# Mutating a nanobody against a nuclear transport factor 2 family protein

The target is a nuclear transport factor 2 family protein from Actinomycetes.

Target sequence: MTDHSTPQDSTTAGGLFGGGGHVGGGATGGTRAAAHTGPDTDTAIVAARSAQLYYRYARAVDDHDYEALRAMVTDDVKMTRADGTREGVEAFLDVYRAFTAQAIPSSKHVVTNILATRAAAGEIHTQAYFEASMFGVESTRVIVGHYDDIHVERDGRLLLAHKIITVDRVLTLPAAEASYVNVGSTAAADGADA

Starting nanobody, numbered sequentially: QVQLVESGGGLVQPGGSLRLSCAASGFTISKRAMSWVRQAPGEGFEWVSSIVGDIILYDGDSAKGRFTTSRDDAKNTLYLQMSNLQPEDTGVYYCATSDDGWLPWVPTSWGQGTQVTVSS

In silico complex, binder last:
């Protein structure tokens, strides 16, 4: 079954009306304008909302913005990695506080290839790739992996309920040059690198 | 040269206690994420605990409350105090760390392990 309805935006007419045989009630059933209310439209909306949550997560981790991280998770949030599952907001935040406590160098998390699907019970199950560059003094680490996250709607907002992190590869590179930018943000002055 | 040497395993009756030690050399344990990981016969690895500094990153026994992970920074040694041991706790217990200190769930250095056997 194809997941793709006819492209829509440039035509408001029923130019693709050619149903079945060709005519009346054709293969599509509705005008192209109406076709965007179906399952493909819902899938696109769900994916876009989940992608925004992934992007805010990635920026919050890089900026050491614990208040933003707290605001994007459920009270009973879970995080699962190879070392097991932890539950609750404070256990979730402690993962990122640990990077700050160890003076972990600056980082950039890039999240892409995001797929999102509604599941039973109002959950949105997502898959995404990530790459995280960790810029250390003696080397740069590039962590390549994927997320399998559950997002849920609460009071009109999409929140993270369960983050599953899988590391596929860790690449070690020479130390990166950082000679082009001196960044003295208030967040960096507060020691919130990671 | 990072080295981790576990000790303190042995045979114990159900309900018994053991204290495992992991002597570390080549790095300062208070500055890295440290883990206890076990492997039962025929099973994969199961994390028991992970810590970094004063932060507990993971406690796989938290619901039962039987195990406590601690360290002695002067001795550069990690400990696992286990109580009320049961047959399902039988396995090889490893101490592990990541060389970069950032990824406790992606360890790069492991000890040789110490056997814990809880007889039924």
């Amino acid at each position: 079954m194809t997941d793709h309805s006819t492209p829509q935006d440039s035509t408001t007419a029923g130019g693709l009306f050619g149903g079945g045989g060709h005519v009346g009630g054709g293969a599509t059933g509705g005008t192209r304008a109406a076709a965007h209310t179906g399952p493909d439209t819902d899938t696109a909306i769900v994916a876009a909302r989940s992608a925004q949550l992934y992007y805010r997560y990635a920026r919050a981790v890089d900026d050491h913005d614990y208040e933003a991280l707290r605001a994007m998770v459920t009270d009973d949030v879970k995080m699962t990695r190879a070392d097991g599952t932890r539950e609750g907001v404070e256990a979730f935040l402690d993962v990122y506080r640990a990077f700050t406590a160890q003076a972990i160098p600056s980082s950039k998390h890039v999240v892409t290839n995001i797929l999102a699907t509604r599941a039973a019970a109002g959950e949105i199950h997502t898959q995404a790739y990530f790459e995280a560059s960790m810029f250390g003094v003696e080397s740069t680490r590039v962590i390549v992996g994927h997320y399998d996250d559950i997002h849920v709607e609460r009071d009109g907002r999409l929140l993270l309920a369960h983050k599953i992190i899988t590391v596929d590869r860790v690449l070690t590179l020479p130390a990166a040059e950082a000679s082009y930018v001196n960044v003295g943000s208030t967040a960096a002055a507060d020691g919130a690198d990671a | 040269q990072v080295q981790l040497v576990e000790s303190g395993g042995g045979l114990v009756q159900p309900g018994g206690s053991l204290r495992l030690s992991c002597a570390a050399s080549g790095f300062t344990i208070s500055k890295r994420a440290m883990s206890w990981v076990r492997q039962a016969p025929g099973e994969g690895f199961e994390w028991v605990s992970s810590i970094v500094g004063d932060i507990i990153l993971y406690d796989g026994d938290s619901a039962k409350g039987r195990f406590t992970t601690s360290r002695d920074d002067a001795k550069n040694t990690l400990y696992l105090q286990m109580s009320n041991l049961q047959p399902e706790d039988t396995g090889v217990y490893y101490c592990a760390t990541s060389d970069d200190g950032w990824l406790p769930w992606v360890p790069t250095s492991w000890g040789q392990g110490t056997q814990v056997t809880v007889s039924s």

All structures and binding effects described here come from computation, and none is an experimental finding.

## Trial 1

Q: The binder's CDR2 changes isoleucine 55 to glutamate and tyrosine 58 to aspartate. Ile55 rests on the target's helix at Asp94, Arg97 and Ala98, while Tyr58 covers target residues Asp83 through Arg86. What happens?

A: The modelled interaction gets much weaker, with no reliable pose. The new acids probably sacrifice packing and repel the target's aspartates.

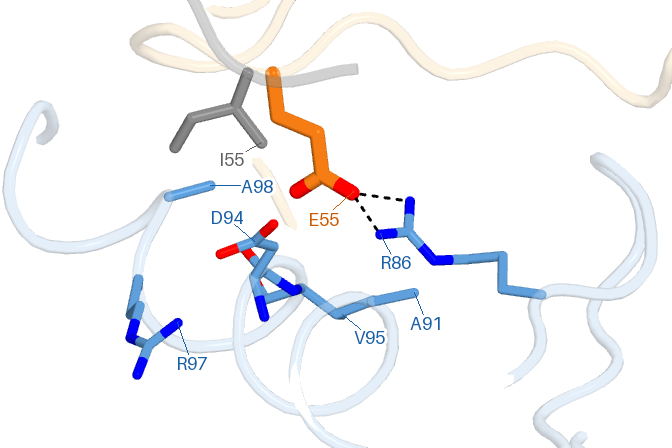
Isoleucine 55 to glutamate near target Asp94, Arg97 and Ala98, with the old side chain gray, the new one orange and target residues blue. Here and below, any dashes link polar atoms that lie close in one sampled model; the description keeps to bonds found in a majority of the models.

## Trial 2

Q: What about serine 50 to asparagine with isoleucine 55 to glutamine? In CDR2, Ser50 grazes target Asp83 and Ile55 leans on the helix.

A: This variant is predicted to bind far worse, and its placement is uncertain. Even an uncharged polar group may be a poor substitute for Ile55, though Asn50 could contribute.

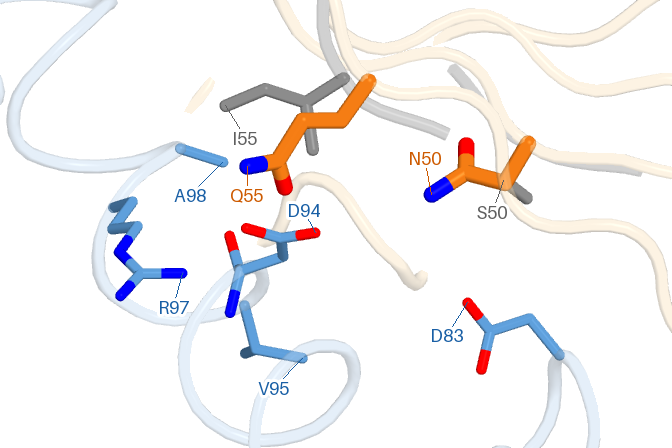
Serine 50 to asparagine and isoleucine 55 to glutamine, overlaid on the earlier pose near target Asp83, Asp94 and Ala98.

## Trial 3

Q: CDR2 gains bulk through valine 52 to isoleucine and tyrosine 58 to tryptophan. Val52 meets target Ala98 and Gln102, and Tyr58 lies along Asp83 through Arg86. How does the pair fare?

A: It is predicted to be harmful. No dependable pose emerges, so crowding is only a guess.

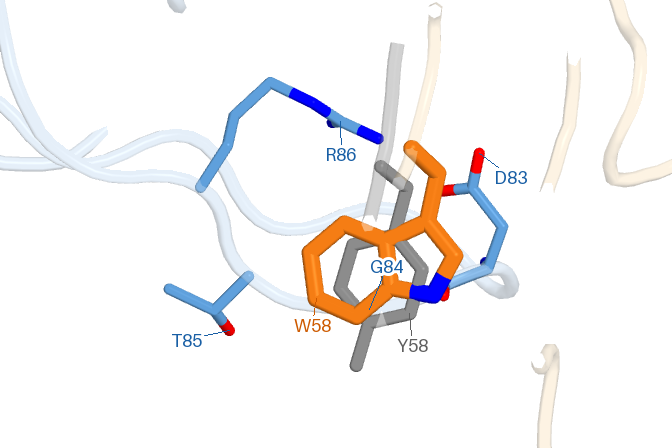
Tyrosine 58 to tryptophan beside target Asp83, Gly84, Thr85 and Arg86.

## Trial 4

Q: What follows from alanine 33 to serine, serine 50 to glycine and leucine 57 to serine? CDR1's Ala33 has a backbone hydrogen bond with target Gln102, and Ser50 brushes Asp83. CDR2's Leu57 has a backbone hydrogen bond with target Arg86 and touches Ala98.

A: Predicted binding falls sharply, leaving no trustworthy pose. Trimming positions 50 and 57 may leave gaps, but the mutations cannot be separated.

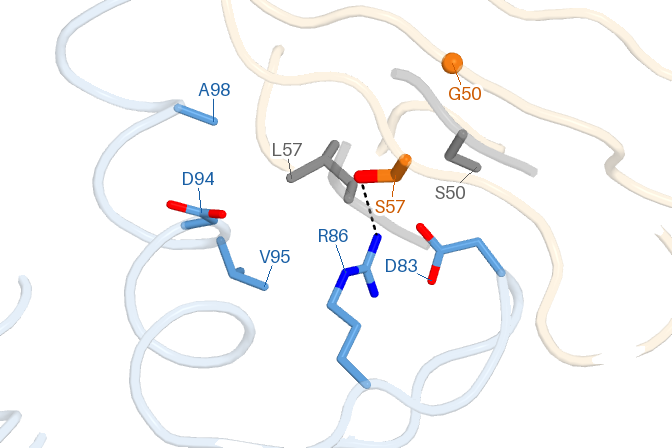
Serine 50 to glycine and leucine 57 to serine near target Asp83, Arg86 and Ala98.

## Trial 5

Q: Consider leucine 57 to tyrosine with glycine 101 to glutamine. Leu57 bridges target Arg86 and Ala98, while CDR3's Gly101 makes a backbone hydrogen bond with target Gln102. Which way does the prediction move?

A: The modelled interaction weakens greatly, and the binder cannot be placed with confidence. Either larger side chain might fit poorly.

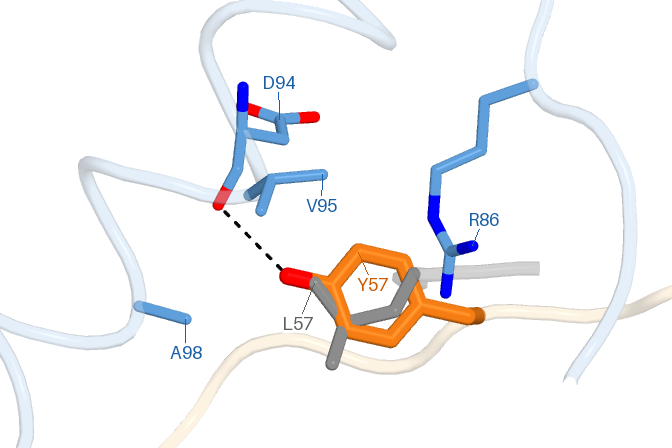
Leucine 57 to tyrosine among target Arg86, Asp94, Val95 and Ala98.

## Trial 6

Q: How about lysine 31 to arginine with leucine 57 to glutamine? CDR1's Lys31 skims target Gln102, and Leu57 again spans Arg86 and Ala98.

A: The variant is predicted to bind better and becomes the current lead. Arg31 still only skims Gln102. Gln57 keeps the Arg86 bond and adds a hydrogen bond to the target's Asp94 backbone, which leucine's side chain cannot make. That plausibly helps, although neither mutation is tested alone.

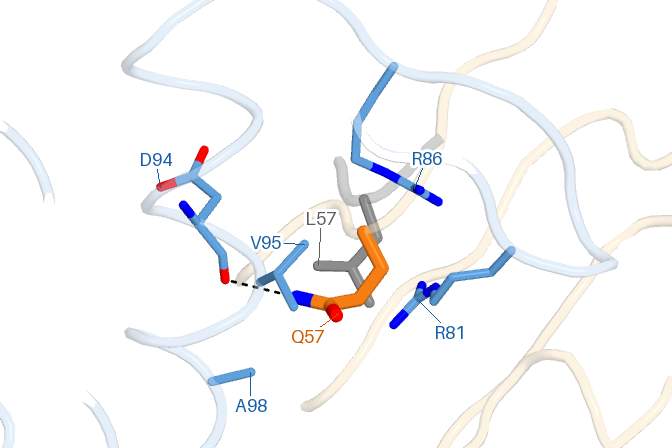
Leucine 57 to glutamine among target Arg86, Asp94, Val95 and Ala98.

## Trial 7

Q: CDR3 now takes glycine 101 to valine and tryptophan 102 to phenylalanine. In the current lead, Gly101 hardly reaches target Gln102, and Trp102 contacts target Phe99, Ile104, Ser107 and Met134. What results?

A: The modelled interaction gets stronger, and both mutations carry forward. Val101 meets target Ile104, while Phe102 nestles against Phe99, Met134 and Ile143. Together they may cover this hydrophobic patch more snugly.

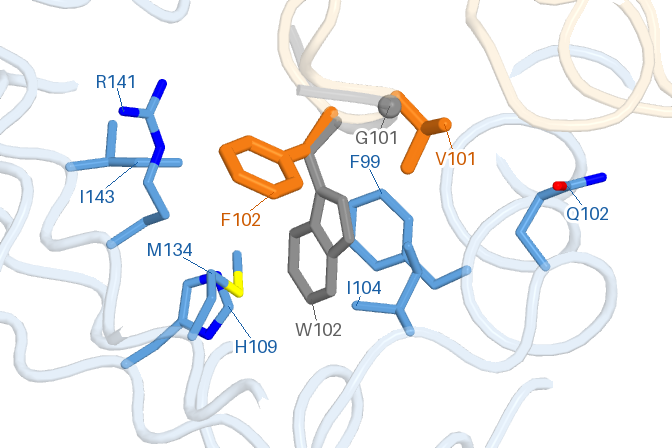
Glycine 101 to valine and tryptophan 102 to phenylalanine near target Phe99, Ile104, Met134 and Ile143.

## Trial 8

Q: What comes of tyrosine 58 to phenylalanine with phenylalanine 102 to tryptophan? Tyr58 lies over target Asp83, Gly84 and Thr85, and Phe102 sits against Phe99, Met134 and Ile143.

A: The pair is predicted to be harmful, so the current lead stands. Trp102 additionally reaches target Ile104 and Arg141, but Phe58 merely grazes Thr85, and binder Gln57 loses its bond to the Asp94 backbone. The CDR2 losses may outweigh the added packing here.

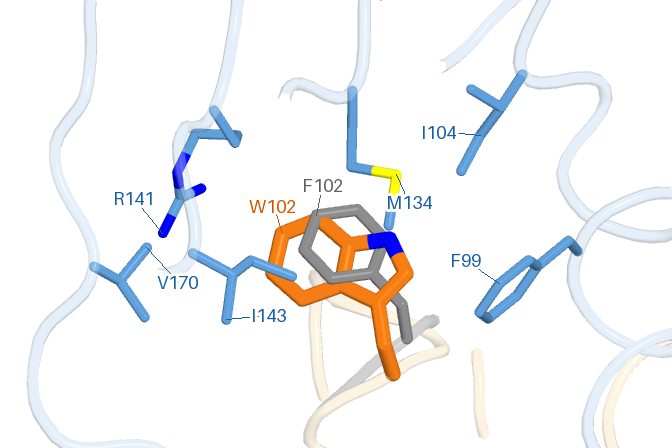
Phenylalanine 102 to tryptophan among target Phe99, Met134, Arg141 and Ile143.

## Trial 9

Q: Next come tyrosine 58 to alanine, phenylalanine 102 to leucine and tryptophan 105 to proline. Tyr58 covers target Asp83 through Thr85, Phe102 occupies the hydrophobic patch, and CDR3's Trp105 contacts target Arg81, Ala82, Asp83 and Val167. What is the effect?

A: Binding is predicted to be far worse, with no credible pose. Removing these rings probably strips away much packing, and proline may distort CDR3.

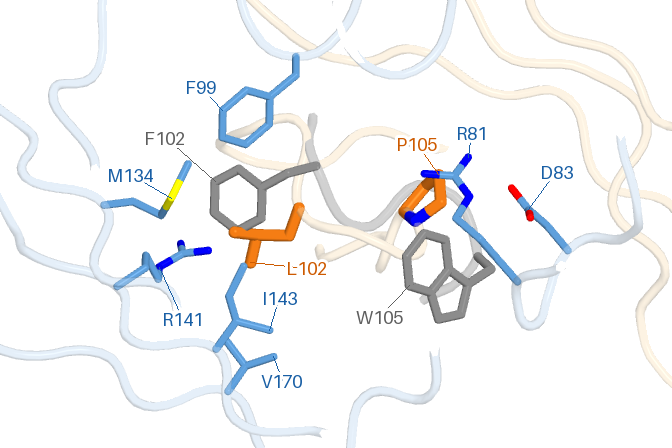
Phenylalanine 102 to leucine and tryptophan 105 to proline near target Arg81, Asp83, Phe99 and Met134.

## Trial 10

Q: CDR3's charges change through aspartate 100 to arginine and valine 101 to aspartate. Asp100 forms a salt bridge with target Arg141, and Val101 touches target Ile104. How does the model respond?

A: The modelled interaction gets weaker. Arg100 finds no lasting partner, and Asp101 only brushes Arg141. Moving the acid along apparently fails to replace the salt bridge, and it costs valine's packing too.

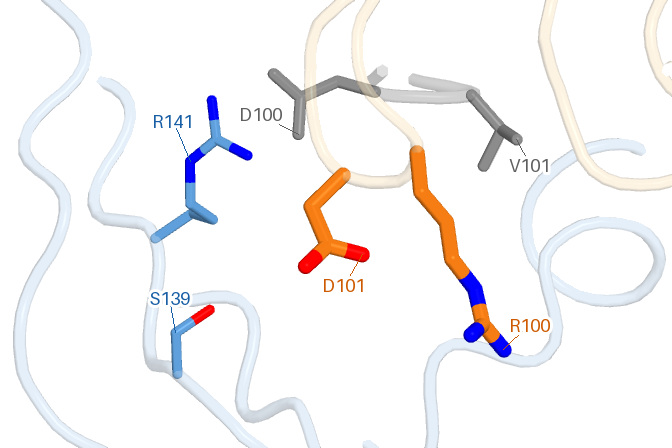
Aspartate 100 to arginine and valine 101 to aspartate near target Ser139 and Arg141, with the old binder overlaid on the new pose.

## Trial 11

Q: What of isoleucine 56 to glutamate with aspartate 100 to tryptophan? CDR2's Ile56 lightly touches target Asp94, while Asp100 pairs with Arg141.

A: These mutations are predicted to be very harmful. Trp100 lies against target Arg141 and Val170, but the binder shifts, losing the backbone bond between its Gln57 and target Arg86. Packing seems not to replace the charge pairing, and Glu56 may repel Asp94.

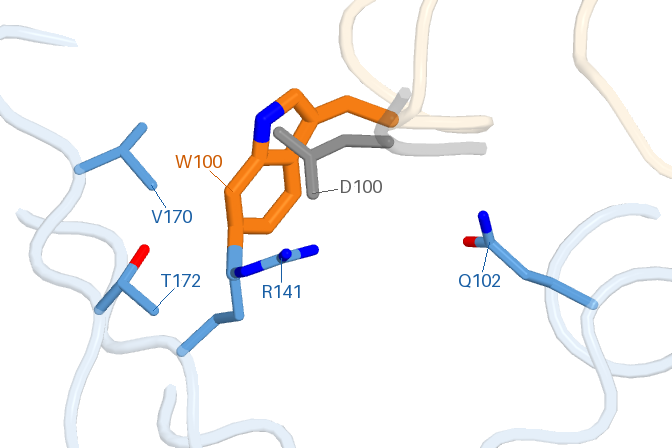
Aspartate 100 to tryptophan near target Arg141 and Val170.

## Trial 12

Q: Suppose alanine 33 to leucine joins tyrosine 58 to phenylalanine and phenylalanine 102 to tryptophan. Ala33 now has no stable target contact, Tyr58 covers target Asp83 through Thr85, and Phe102 meets Phe99, Met134 and Ile143. What happens?

A: This combination is predicted to bind better and becomes the current lead. Trp102 adds target Arg141, while Phe58 only grazes Thr85 and Arg86. Binder Val52, Gln57 and Val101 gain packing on the target helix at Ala101, Val95 and Ala98, respectively.

Leu33 is the only difference from trial 8, so it earns the credit in this setting. It scarcely reaches target Gln102, and may act by supporting the neighboring binder loops.

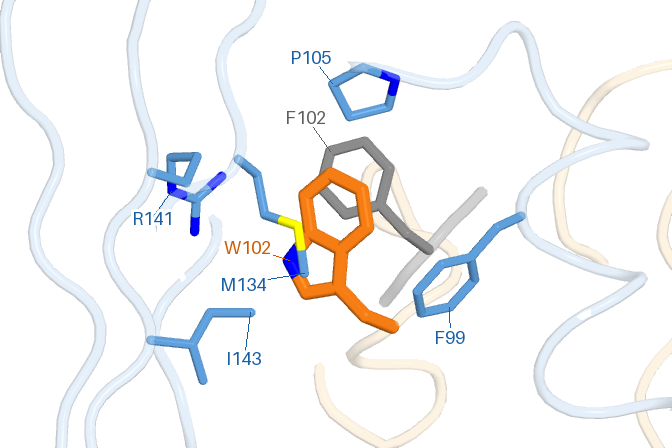
Phenylalanine 102 to tryptophan near target Phe99, Met134, Arg141 and Ile143, with the old binder overlaid on the new pose.

## Trial 13

Q: How does CDR3 respond to proline 104 to arginine with threonine 108 to lysine? Pro104 rests on target Arg81 and Asp83, and Thr108 makes no consistent contact.

A: The modelled interaction becomes far weaker. Arg104 forms a salt bridge with Asp83 but also sits close to target Arg81 and Arg86, while Lys108 finds no partner. Repulsion and the loss of proline's rigidity probably outweigh the bridge.

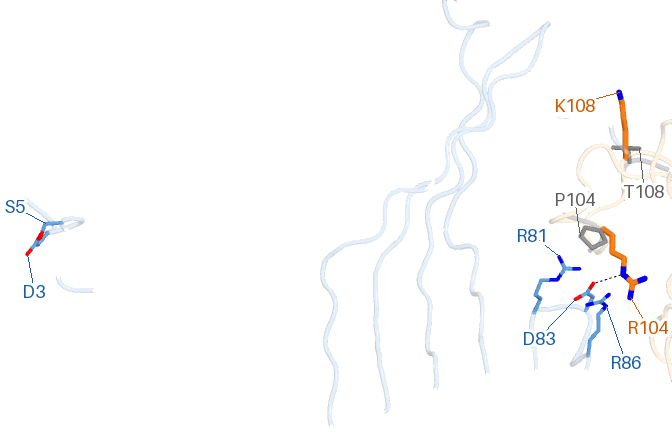
Proline 104 to arginine and threonine 108 to lysine, with target Arg81, Asp83 and Arg86.

## Trial 14

Q: Take arginine 32 to leucine, glutamine 57 to phenylalanine and aspartate 100 to alanine. CDR1's Arg32 has no steady partner, Gln57 hydrogen bonds to target Arg86 and touches Val95, and Asp100 pairs with Arg141. What follows?

A: The variant is predicted to bind much worse. Phe57 contacts target Arg81, Val95 and Ala98 and has a backbone bond with Arg86, while Leu32 and Ala100 make only glancing contacts. The missing salt bridge is a likely contributor.

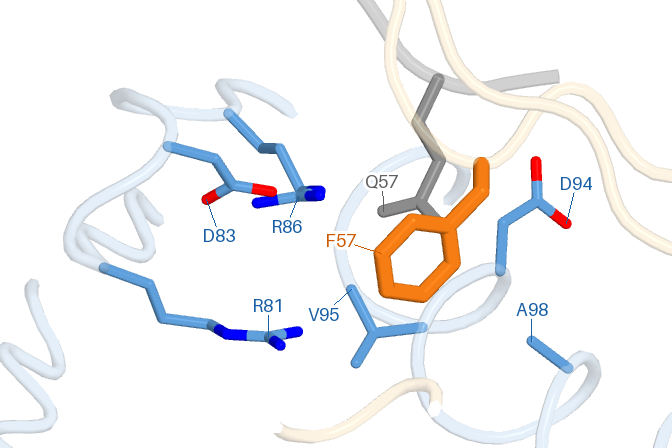
Glutamine 57 to phenylalanine among target Arg81, Arg86, Val95 and Ala98.

## Trial 15

Q: What about arginine 32 to isoleucine, serine 98 to asparagine and leucine 103 to phenylalanine? Arg32 lacks a regular target contact. In CDR3, Ser98 grazes target Gln102, and Leu103 sits on the strand residues Val167 and Val170.

A: Predicted binding drops steeply, and the pose is unresolved. Phe103 may be too bulky, though either other mutation could be responsible.

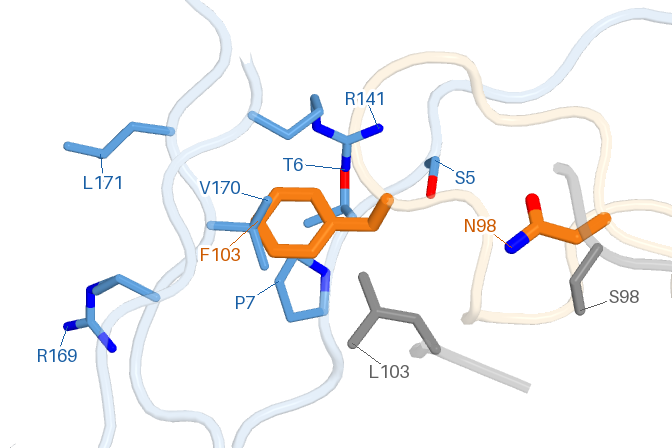
Serine 98 to asparagine and leucine 103 to phenylalanine, overlaid on the earlier pose near target Arg141 and Val170.

## Trial 16

Q: Leucine 103 to phenylalanine now accompanies glycine 53 to aspartate and threonine 108 to glutamine. Leu103 meets the target's valines, CDR2's Gly53 skims target Ala101, and Thr108 has no firm contact. How does this set fare?

A: It is predicted to be strongly harmful, with no convincing pose. The recurrence of Phe103 suggests a poor fit there, without proving it.

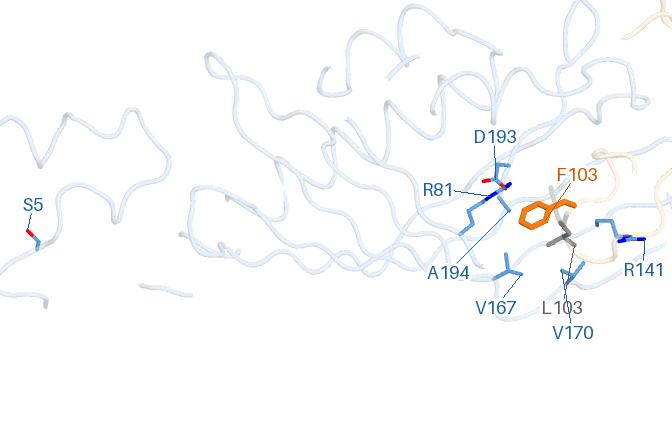
Leucine 103 to phenylalanine near target Val167 and Val170.

## Trial 17

Q: What results from glutamine 57 to phenylalanine with tryptophan 102 to phenylalanine? Gln57 engages target Arg86 and Val95, while Trp102 contacts Phe99, Met134, Arg141 and Ile143.

A: The modelled interaction gets much weaker, and no pose is dependable. Phe102 belonged to an earlier lead, so suspicion falls more on position 57, where aromatic rings also accompany losses in trials 5 and 14.

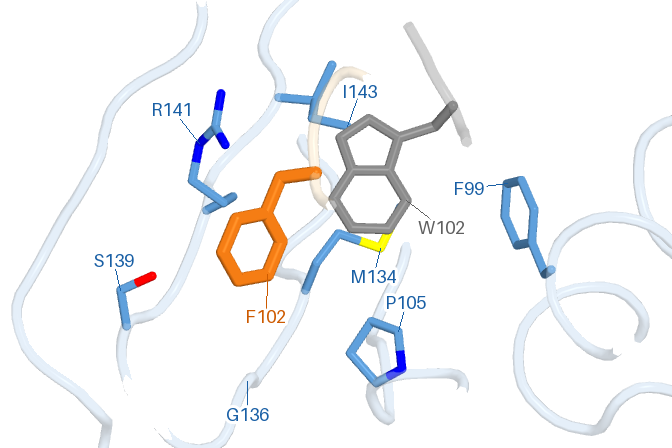
Tryptophan 102 to phenylalanine, overlaid on the earlier pose near target Phe99, Met134 and Ile143.

## Trial 18

Q: How about isoleucine 55 to glutamine with valine 101 to glutamine? Ile55 lies on target Asp94, Arg97 and Ala98. Val101 contacts target Ala98, Phe99 and Gln102, with a backbone hydrogen bond to Gln102.

A: The variant is predicted to bind far worse and has no reliable placement. Both mutations replace branched hydrophobic groups with flexible polar ones, probably loosening the hold on the helix.

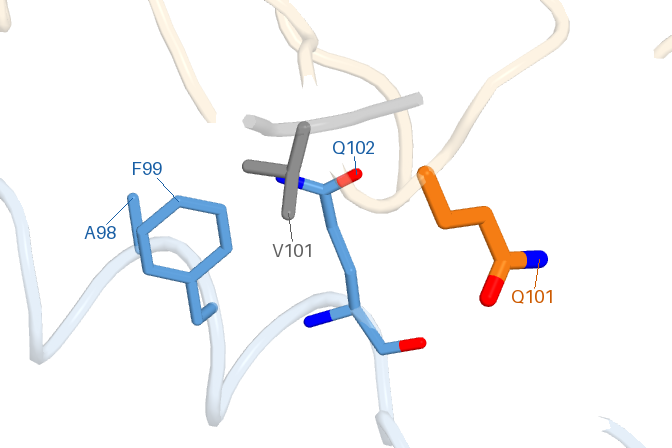
Valine 101 to glutamine beside target Ala98, Phe99 and Gln102.

## The resulting design and what the target favors

The best design comes from trial 12 and is predicted to bind far better than the start, with moderate confidence in its interface. It carries Arg31, Leu33, Gln57, Phe58 and Val101, with the original Trp102 restored.

Final sequence: QVQLVESGGGLVQPGGSLRLSCAASGFTISRRLMSWVRQAPGEGFEWVSSIVGDIIQFDGDSAKGRFTTSRDDAKNTLYLQMSNLQPEDTGVYYCATSDDVWLPWVPTSWGQGTQVTVSS

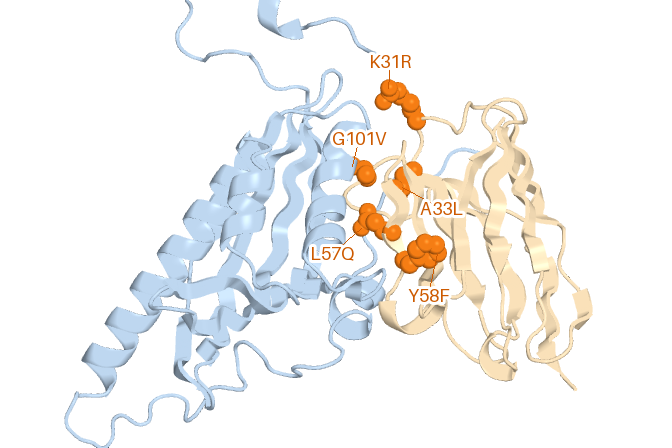
The whole final complex, with the target pale blue, the binder pale orange and side chains that differ from the start as orange spheres.

The predictions favor compact hydrophobic side chains at binder positions 52, 55 and 101 against the target helix around Ala98. They favor glutamine at binder position 57 to hydrogen bond with target Arg86, and aspartate at 100 to pair with target Arg141. Binder position 102 suits an aromatic ring against target Phe99, Met134 and Ile143. The binder's Leu103 covers target Val167 and Val170, while its Pro104 and Trp105 cover the loop from Arg81 to Asp83. Leu33 appears to help indirectly, at least alongside Phe58 and Trp102.

The predictions disfavor polar replacements at binder positions 55 and 101, aromatic rings at 57 and 103, loss of the acid at 100, and positive charge at 104 near the target's arginines. Since these mutations all come in combinations, each preference remains an inference.